Interviewer: The target is N-(5'-phosphoribosyl)anthranilate isomerase from Paenibacillaceae.

Target sequence: MTNTAVKICGLQSVEVLKSMINLPVDYIGFVFAKSRRQVIPEQAAELNEVLKQWKSGATPSSVGVFVNPSLEELRELLNTVELDVVQLHGQESPQFCREVKESFPVSIFKAVSVKSGGSPEEHVSELERYIGCIDGLLLDTYDPVYGGGSGQTFAWDAIPVYKAWTRAQGIPLFVAGGLEPSNLGELLTLYHPDGVDVSSGVESAPGVKDIAKVTAFVERVKFK

Starting minibinder: MSEAERRERNRRAFLDELEQHFVDARRTFDLPLEDALEQVREYADRQADYARELGIDIEDFLERLERRYRGYPSPSERRARQ

In silico complex, binder last:
């Protein structure tokens, strides 16, 4: 079993989550932002109870995924749902990240997308303002030029620069964006991220997790 | 840097931010085109005074986003076409 963390995101069903309790999953994600995989706080609270039944390894950390929330919205949600991690996947400022970290007993993951313009070094330099404000970086490697980009391989070429930055900060780098069991081996072998995040790549239909695909994904990461 | 240069830099940065929000809504969050456009509108409306200071017509920008991206399916739309 490797040290690479596995995050499965977009969980909506208690039955599906129960089918995963024997898998060594490190993070389970609930999407509160508008999305085909969106949950409401009451659903997430029910899903959290399933995490307490986990049988393989440590209990997965619960992650709430948000896009540009207000502190008030977070406060109201966190009164209903106990989360270990708040993942900020919008245009949240370093100041906002700091305010969340100071206001709530949660870890902060900040998601950023790989950009097609400029150099990776220039884009990583913009992250200097986030030092001390976040507990992990999630790099979304979907093609930054929608419909006209250079594909997944171009986006992955940026990973070493982001990884060097996160290691200097002592925080993990997660890679997300279009991952699935079939493309995972190349990512792991060439780029060695600290964690990998998957949502649609382990589904049989939008929002419907496929336990066989989830199992294949987890096994590819943990038992290479 | 002059104030005019700073204003133009800020204008470009804000438009890039809006477009990134749109792309994320489409790709990461798998929203239909109209829902993604509405999310960008809602985000921009929170900063309407700032957009106005920068000389940005939000509705005109949303029309340009729609024209640029109308032919590019979300992940779910792409799978439905296969």
């Amino acid at each position: 079993m490797t040290n690479t963390a596995v995050k499965i995101c977009g969980l909506q069903s208690v039955e599906v989550l129960k089918s995963m309790i024997n898998l060594p999953v490190d993070y389970i994600g609930f999407v509160f932002a508008k999305s085909r995989r969106q949950v409401i706080p009451e659903q997430a609270a029910e899903l959290n109870e399933v995490l307490k039944q986990w049988k393989s390894g440590a209990t997965p950390s619960s992650v709430g995924v948000f896009v540009n929330p207000s502190l008030e919205e977070l406060r109201e949600l966190l009164n209903t749902v106990e989360l270990d991690v708040v993942q900020l996947h919008g245009q949240e400022s370093p100041q906002f990240c700091r305010e969340v970290k100071e206001s709530f007993p949660v870890s902060i993951f900040k998601a950023v997308s790989v950009k097609s313009g400029g150099s990776p070094e220039e884009h990583v330099s913009e992250l200097e303002r986030y030092i001390g404000c976040i507990d992990g970086l999630l790099l979304d490697t979907y093609d930054p030029v929608y419909g006209g980009g250079s594909g997944q391989t171009f986006a992955w070429d940026a990973i070493p620069v982001y990884k060097a930055w996160t290691r200097a900060q002592g925080i993990p780098l997660f890679v997300a964006g279009g991952l699935e069991p079939s493309n995972l081996g190349e990512l792991l072998t060439l780029y060695h991220p600290d964690g990998v995040d998957v949502s649609s790549g382990v589904e049989s239909a939008p929002g419907v997790k496929d336990i066989a695909k989830v199992t294949a994904f987890v096994e590819r990461v943990k038992f290479k | 840097m002059s104030e005019a240069e700073r204003r133009e830099r800020n204008r470009r940065a804000f438009l890039d931010e809006l477009e990134q929000h749109f792309v994320d809504a489409r790709r990461t969050f798998d929203l239909p085109l109209e829902d993604a456009l509405e999310q960008v509108r809602e985000y921009a409306d929170r900063q309407a005074d700032y957009a106005r200071e920068l000389g940005i017509d939000i509705e005109d920008f949303l029309e340009r986003l729609e024209r640029r991206y109308r032919g590019y399916p979300s992940p779910s739309e792409r799978r439905a076409r296969q």

Designer: All structures and effects here come from computation, not from experiment.

Interviewer: The binder's Arg46, in helix 2, hydrogen-bonds to the backbone of target Asn68. Could you help me understand how the replacement R46K affects recognition?

Designer: Predicted recognition is essentially the same. Lysine makes no lasting contact, so that bond seems dispensable. The starting sequence remains the working design.

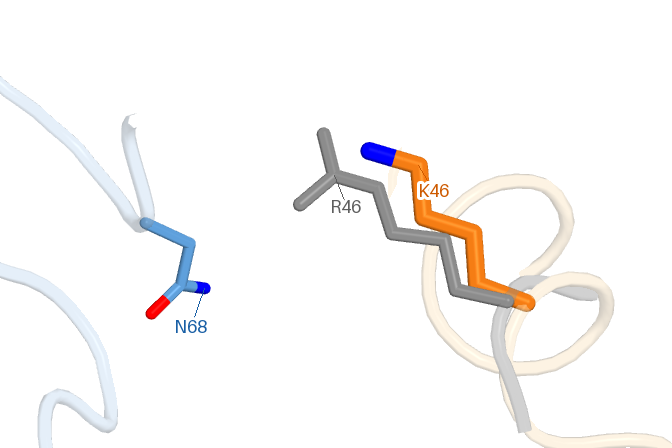
R46K beside target Asn68, with the old side chain gray, the new one orange and target residues blue. The close-ups each come from a single predicted structure, whose polar contacts are dashed; the discussion ignores those that don't recur across predictions.

Interviewer: The binder's Phe29, in helix 1, nestles among target Val31, Ser35, Val65, Val67 and His89. If F29L were made, would binding suffer?

Designer: Yes, it is predicted to suffer badly, and the mutant cannot be placed reliably on the target. Leucine is hydrophobic too, but probably lacks the size and flat shape to fill this pocket. We keep phenylalanine.

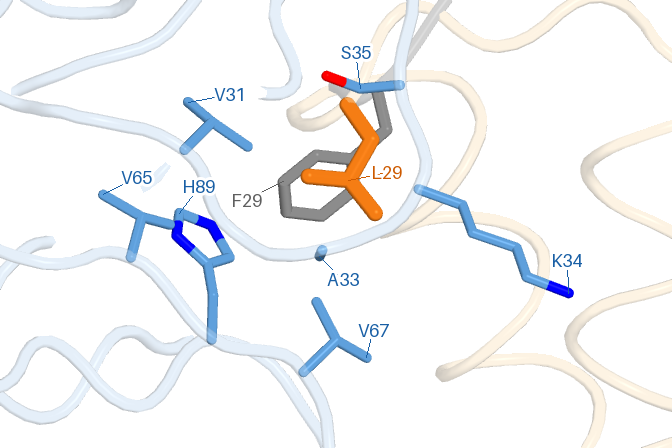
F29L among target Val31, Ser35, Val65, Val67 and His89.

Interviewer: The binder's loop residue Tyr72 lies against target Tyr146 and Gly147, with a backbone hydrogen bond to Tyr146. True or false: Y72K would outperform the working design.

Designer: False, the two are predicted to tie, so nothing changes. Lysine loses Gly147 but keeps both interactions with Tyr146, suggesting that the ring is optional.

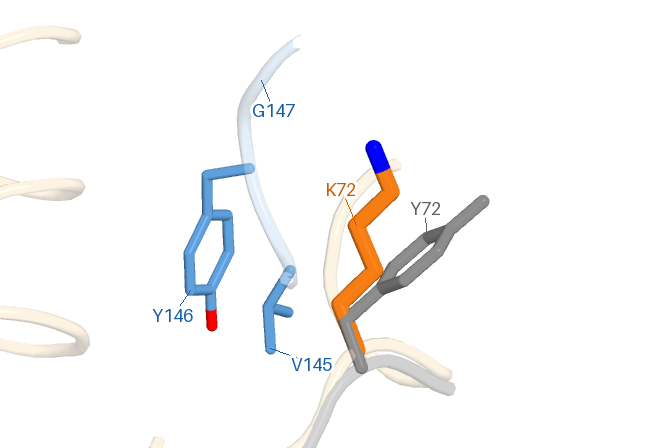
Y72K near target Val145, Tyr146 and Gly147.

Interviewer: What happens to recognition if Y72H changes that same tyrosine, while R78N replaces a helix 4 arginine that grazes target Tyr146?

Designer: It looks about the same in the prediction, and neither is adopted. The binder's His72 only brushes target Pro144, and its Asn78 has no regular partner. Apparently even the backbone bond at position 72 can go.

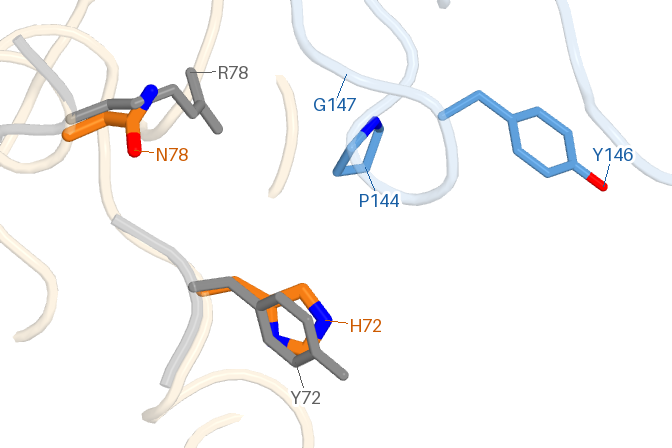
Y72H and R78N with target Pro144, Tyr146 and Gly147.

Interviewer: The binder's Asp30, in the loop after helix 1, forms salt bridges with target Arg36 and Arg37. It also rests against Arg36 and bonds to it through its backbone. Would D30A hurt binding?

Designer: Yes, the predicted loss is large. Alanine hardly reaches either arginine. This positive patch likely needs a negative partner, so aspartate stays.

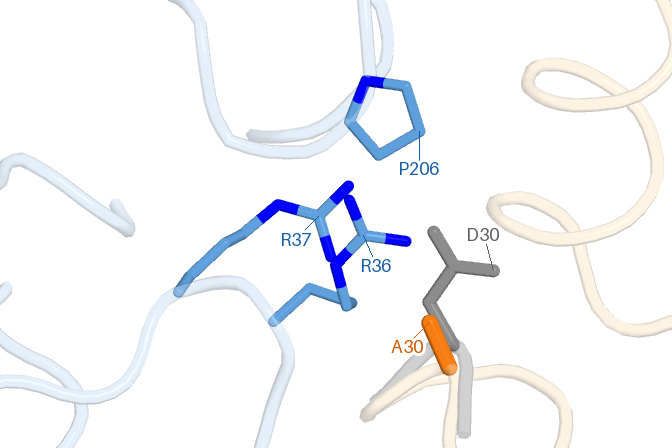
D30A beside target Arg36, Arg37 and Pro206.

Interviewer: The next mutant changes that aspartate and the binder's neighboring Leu31, which leans on target Lys34 and Ser35. True or false: D30N with L31I would beat the working design.

Designer: False, it is predicted to fall far short, with no trustworthy bound arrangement, and is dropped. Asparagine removes the charge, while isoleucine moves a branch next to the backbone. The lost charge would fit the alanine result, but either replacement could contribute.

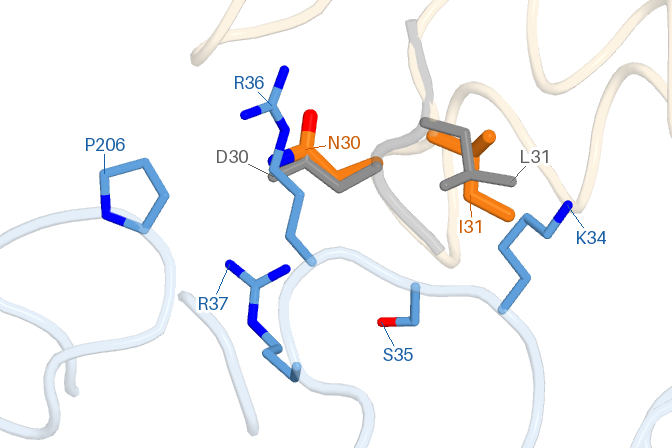
D30N and L31I laid onto the earlier design's pose, near target Lys34, Ser35, Arg36 and Arg37.

Interviewer: The binder's Arg79, in helix 4, just brushes target Ser200. How does R79N affect recognition?

Designer: Computed recognition is more or less unchanged, and the working design stands. Asparagine makes no persistent contact, but there was probably little to lose.

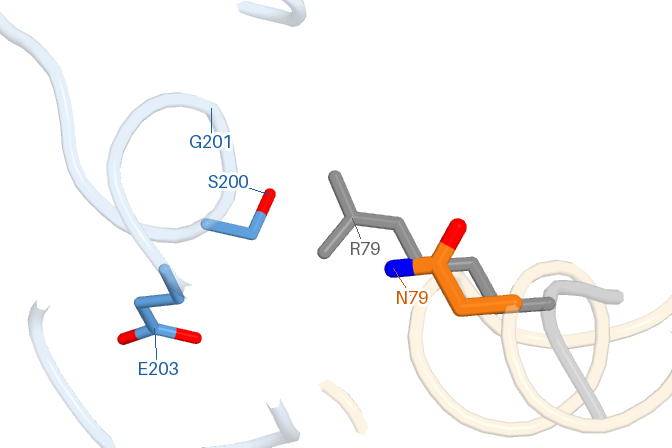
R79N near target Ser200, Gly201 and Glu203.

Interviewer: The binder's Tyr69, in helix 3, rests against target Tyr146, which its loop residue Ser74 also grazes. Would binding suffer with Y69W and S74D?

Designer: Yes, weaker binding is expected, so we leave both out. Neither new residue holds on to the target, and the binder's Ser76 loses touch with target Arg36 and Pro206. The larger ring or the added charge may shift this end of the binder, but I can't say which.

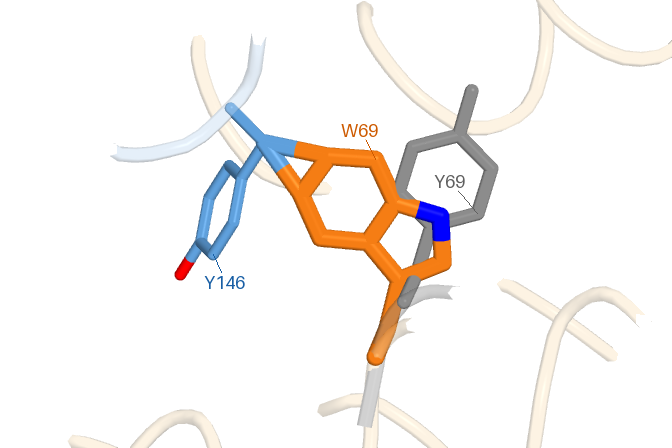
Y69W beside target Tyr146.

Interviewer: The binder's Thr28, in helix 1, touches target His89 and hydrogen-bonds to Asp140. Its Glu63, in helix 3, has no stable contact. True or false: T28V with E63A would come out ahead.

Designer: False, the prediction is a tie, and neither is kept. Valine, shaped like threonine but without the hydroxyl, keeps His89 and loses the Asp140 bond, while alanine stays out of contact. That bond seems to add little.

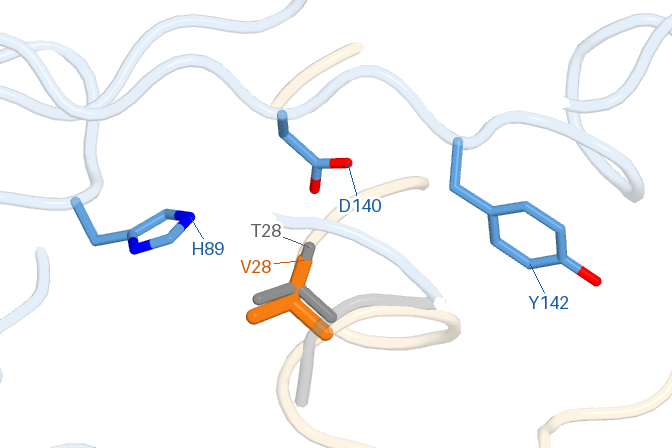
T28V with target His89, Asp140 and Tyr142.

Interviewer: The binder's His21, in helix 1, lies against target Gln91 and hydrogen-bonds to it. What does H21I do to recognition?

Designer: Predicted recognition improves, and this mutant becomes the working design. Isoleucine gives up the hydrogen bond but still sits against Gln91. A nonpolar side chain may suit this spot because it costs less to shield from water, though the contacts alone don't explain the gain.

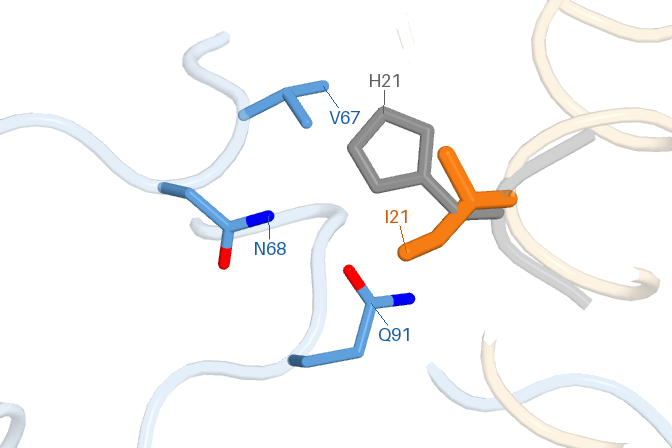
H21I near target Val67, Asn68 and Gln91.

Interviewer: Back to the binder's Leu31, against target Lys34 and Ser35. If L31I were made by itself, would binding suffer?

Designer: Yes, the model has it weakening, so leucine stays. Isoleucine keeps Lys34 but loses Ser35. Since the two side chains are equal in size and both hydrophobic, shape probably matters here.

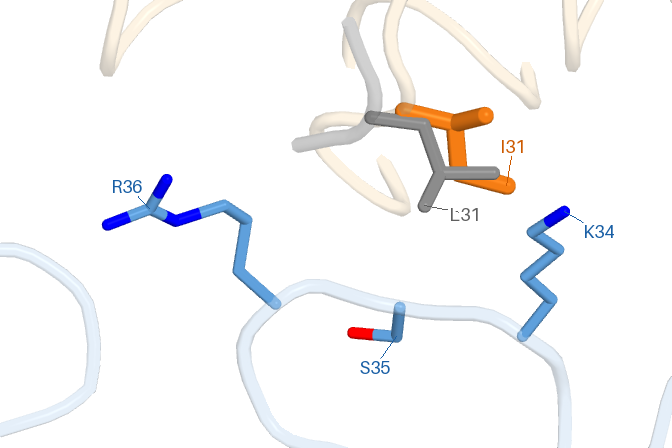
L31I beside target Lys34, Ser35 and Arg36.

Interviewer: In binder helix 1, Glu17 touches target Gln91 and Val23 touches target Tyr146. True or false: E17D with V23L would outperform the working design.

Designer: True, it is predicted to bind better, and both replacements join the working design. The shorter aspartate still reaches Gln91, leucine only skims Tyr146, and the binder's Pro75 now meets target Tyr142. The binder may settle a little differently, but neither replacement can be credited alone.

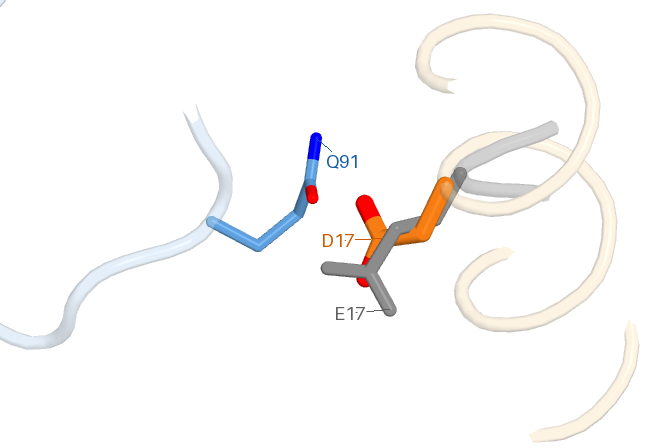
E17D beside target Gln91.

Interviewer: The binder's Arg27, in helix 1, lies along target Tyr142 and Tyr146. Its Phe29 fills the pocket and now makes backbone bonds to target Ser35 and Arg36. How do R27K and F29Y together affect recognition?

Designer: Recognition drops sharply in the prediction, and the pair is discarded. Lysine keeps both tyrosines and bonds to the backbone of target Asp143. The new tyrosine hydrogen-bonds to target His89 but loses Val65 and the Ser35 bond. I suspect its hydroxyl fits poorly in a largely nonpolar pocket, though two things have changed.

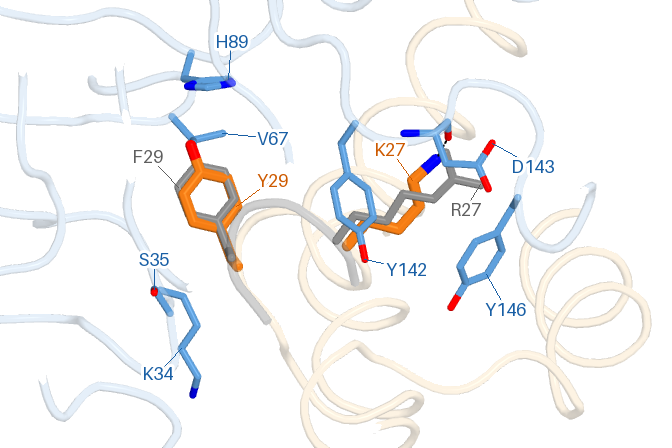
F29Y and R27K with target Ser35, Val67, His89, Tyr142, Asp143 and Tyr146.

Interviewer: If those same two residues were changed by R27Q and F29Y, would binding suffer?

Designer: Yes, another large loss is predicted, so this pair goes too. Glutamine touches target Tyr142 and Pro144, while tyrosine loses target Val65 and His89. The binder's Asp30 also loses its salt bridge to target Arg37. F29Y is common to both mutants, which makes it the likelier cause without proving it.

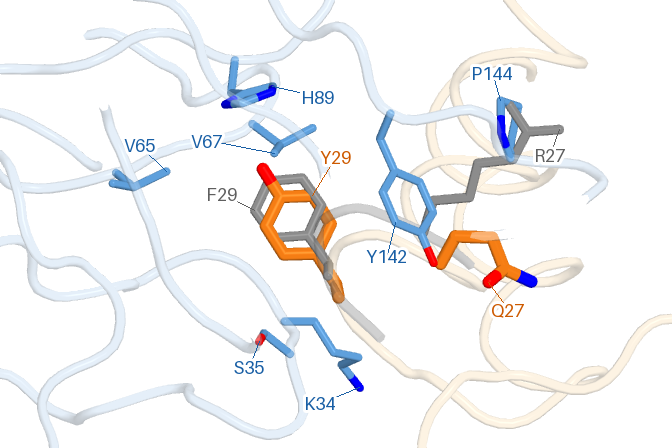
F29Y and R27Q with target Ser35, Val65, Val67, His89, Tyr142 and Pro144.

Interviewer: The binder's Leu33, in helix 2, and Asp60, in helix 3, have no lasting contact with the target. True or false: L33M with D60A would do better.

Designer: False, the computed result is a draw, and the working design stands. Both positions stay clear of the target, which is presumably why they tolerate the change.

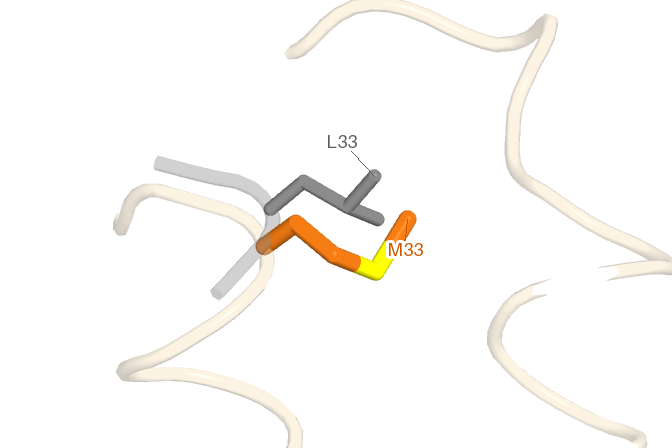
L33M, with no target residue close enough to draw.

Interviewer: How would recognition respond to L31Q, which puts a polar side chain where the binder's leucine meets target Lys34 and Ser35?

Designer: Predicted recognition suffers, and we keep leucine. Glutamine touches Lys34 and hydrogen-bonds to its backbone, but misses Ser35, as isoleucine does. The binder's Phe29 also loses its backbone bond to target Arg36. One new hydrogen bond apparently cannot make up for leucine's fit.

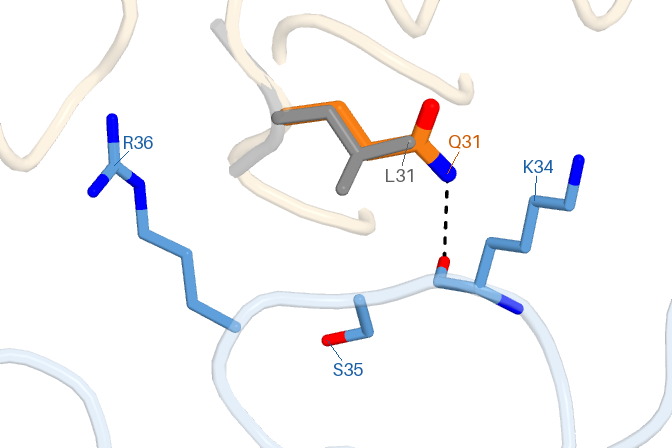
L31Q beside target Lys34, Ser35 and Arg36.

Interviewer: The binder's Ile21 rests on target Gln91. Its Arg79 now bonds to the backbone of target Ser200 and Glu203, close to the like charge of Lys213. Would I21V with R79A weaken binding?

Designer: No, it is expected to hold steady, though neither is carried forward. Valine scarcely reaches Gln91, and alanine has no stable contact. Losing the arginine's bonds may be offset by relief from repulsion, and position 21 may need nonpolar character more than bulk.

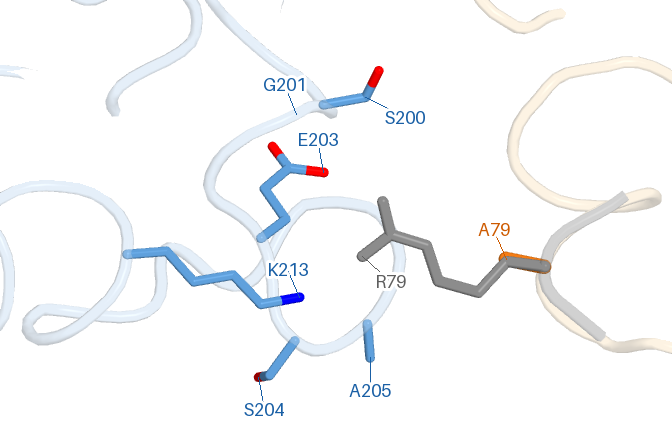
R79A near target Ser200, Glu203 and Lys213.

Interviewer: The binder's Arg27 lies along target Tyr142 and Tyr146, and its Thr28 bonds to target Asp140. True or false: R27N with T28V would outperform the working design.

Designer: False, they are predicted to be level, so neither is adopted. Asparagine keeps only Tyr142, and valine just grazes target His89 and Asp140. Arginine thus seems replaceable, which strengthens my suspicion of F29Y in the earlier pairs.

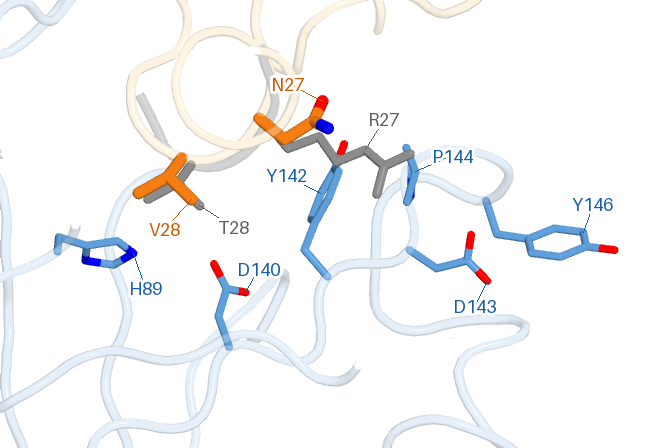
R27N and T28V with target His89, Asp140, Tyr142 and Tyr146.

Interviewer: Which design is best overall?

Designer: The working design with E17D, H21I and V23L. It is predicted to bind better than the start, with a confidently modelled interface.

Final sequence: MSEAERRERNRRAFLDDLEQIFLDARRTFDLPLEDALEQVREYADRQADYARELGIDIEDFLERLERRYRGYPSPSERRARQ

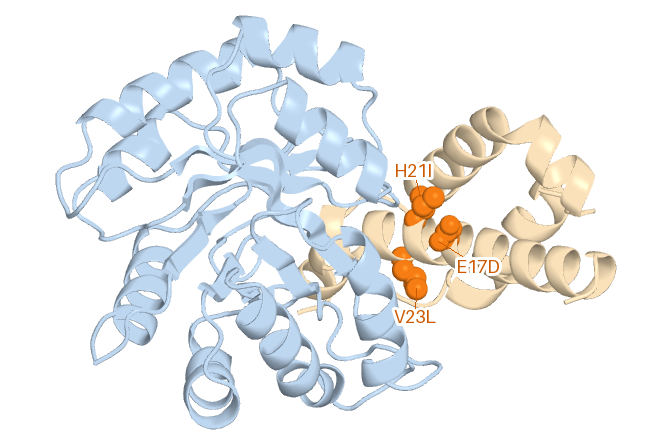
The final complex, with the target pale blue, the binder pale orange and the side chains that differ from the start as orange spheres.

Interviewer: So what does this target want from a binder?

Designer: The predictions favor three consecutive binder residues as the anchor. Phe29 supplies a plain aromatic ring for the pocket lined by target Val31, Val65, Val67 and His89. Asp30 brings a negative charge to target Arg36 and Arg37. Leu31 has the hydrophobic shape to cover both target Lys34 and Ser35.

Further along the interface, they favor a nonpolar residue such as isoleucine at binder position 21, against target Gln91, and Asp17 with Leu23 as a pair. Binder positions 27, 28, 46, 72 and 79 look more forgiving, even where they make hydrogen bonds.

They argue against leucine and probably tyrosine at 29, losing the charge at 30, isoleucine or glutamine at 31, and combining Y69W with S74D. Above all, they favor keeping the fit of the anchor over trading it for an extra hydrogen bond.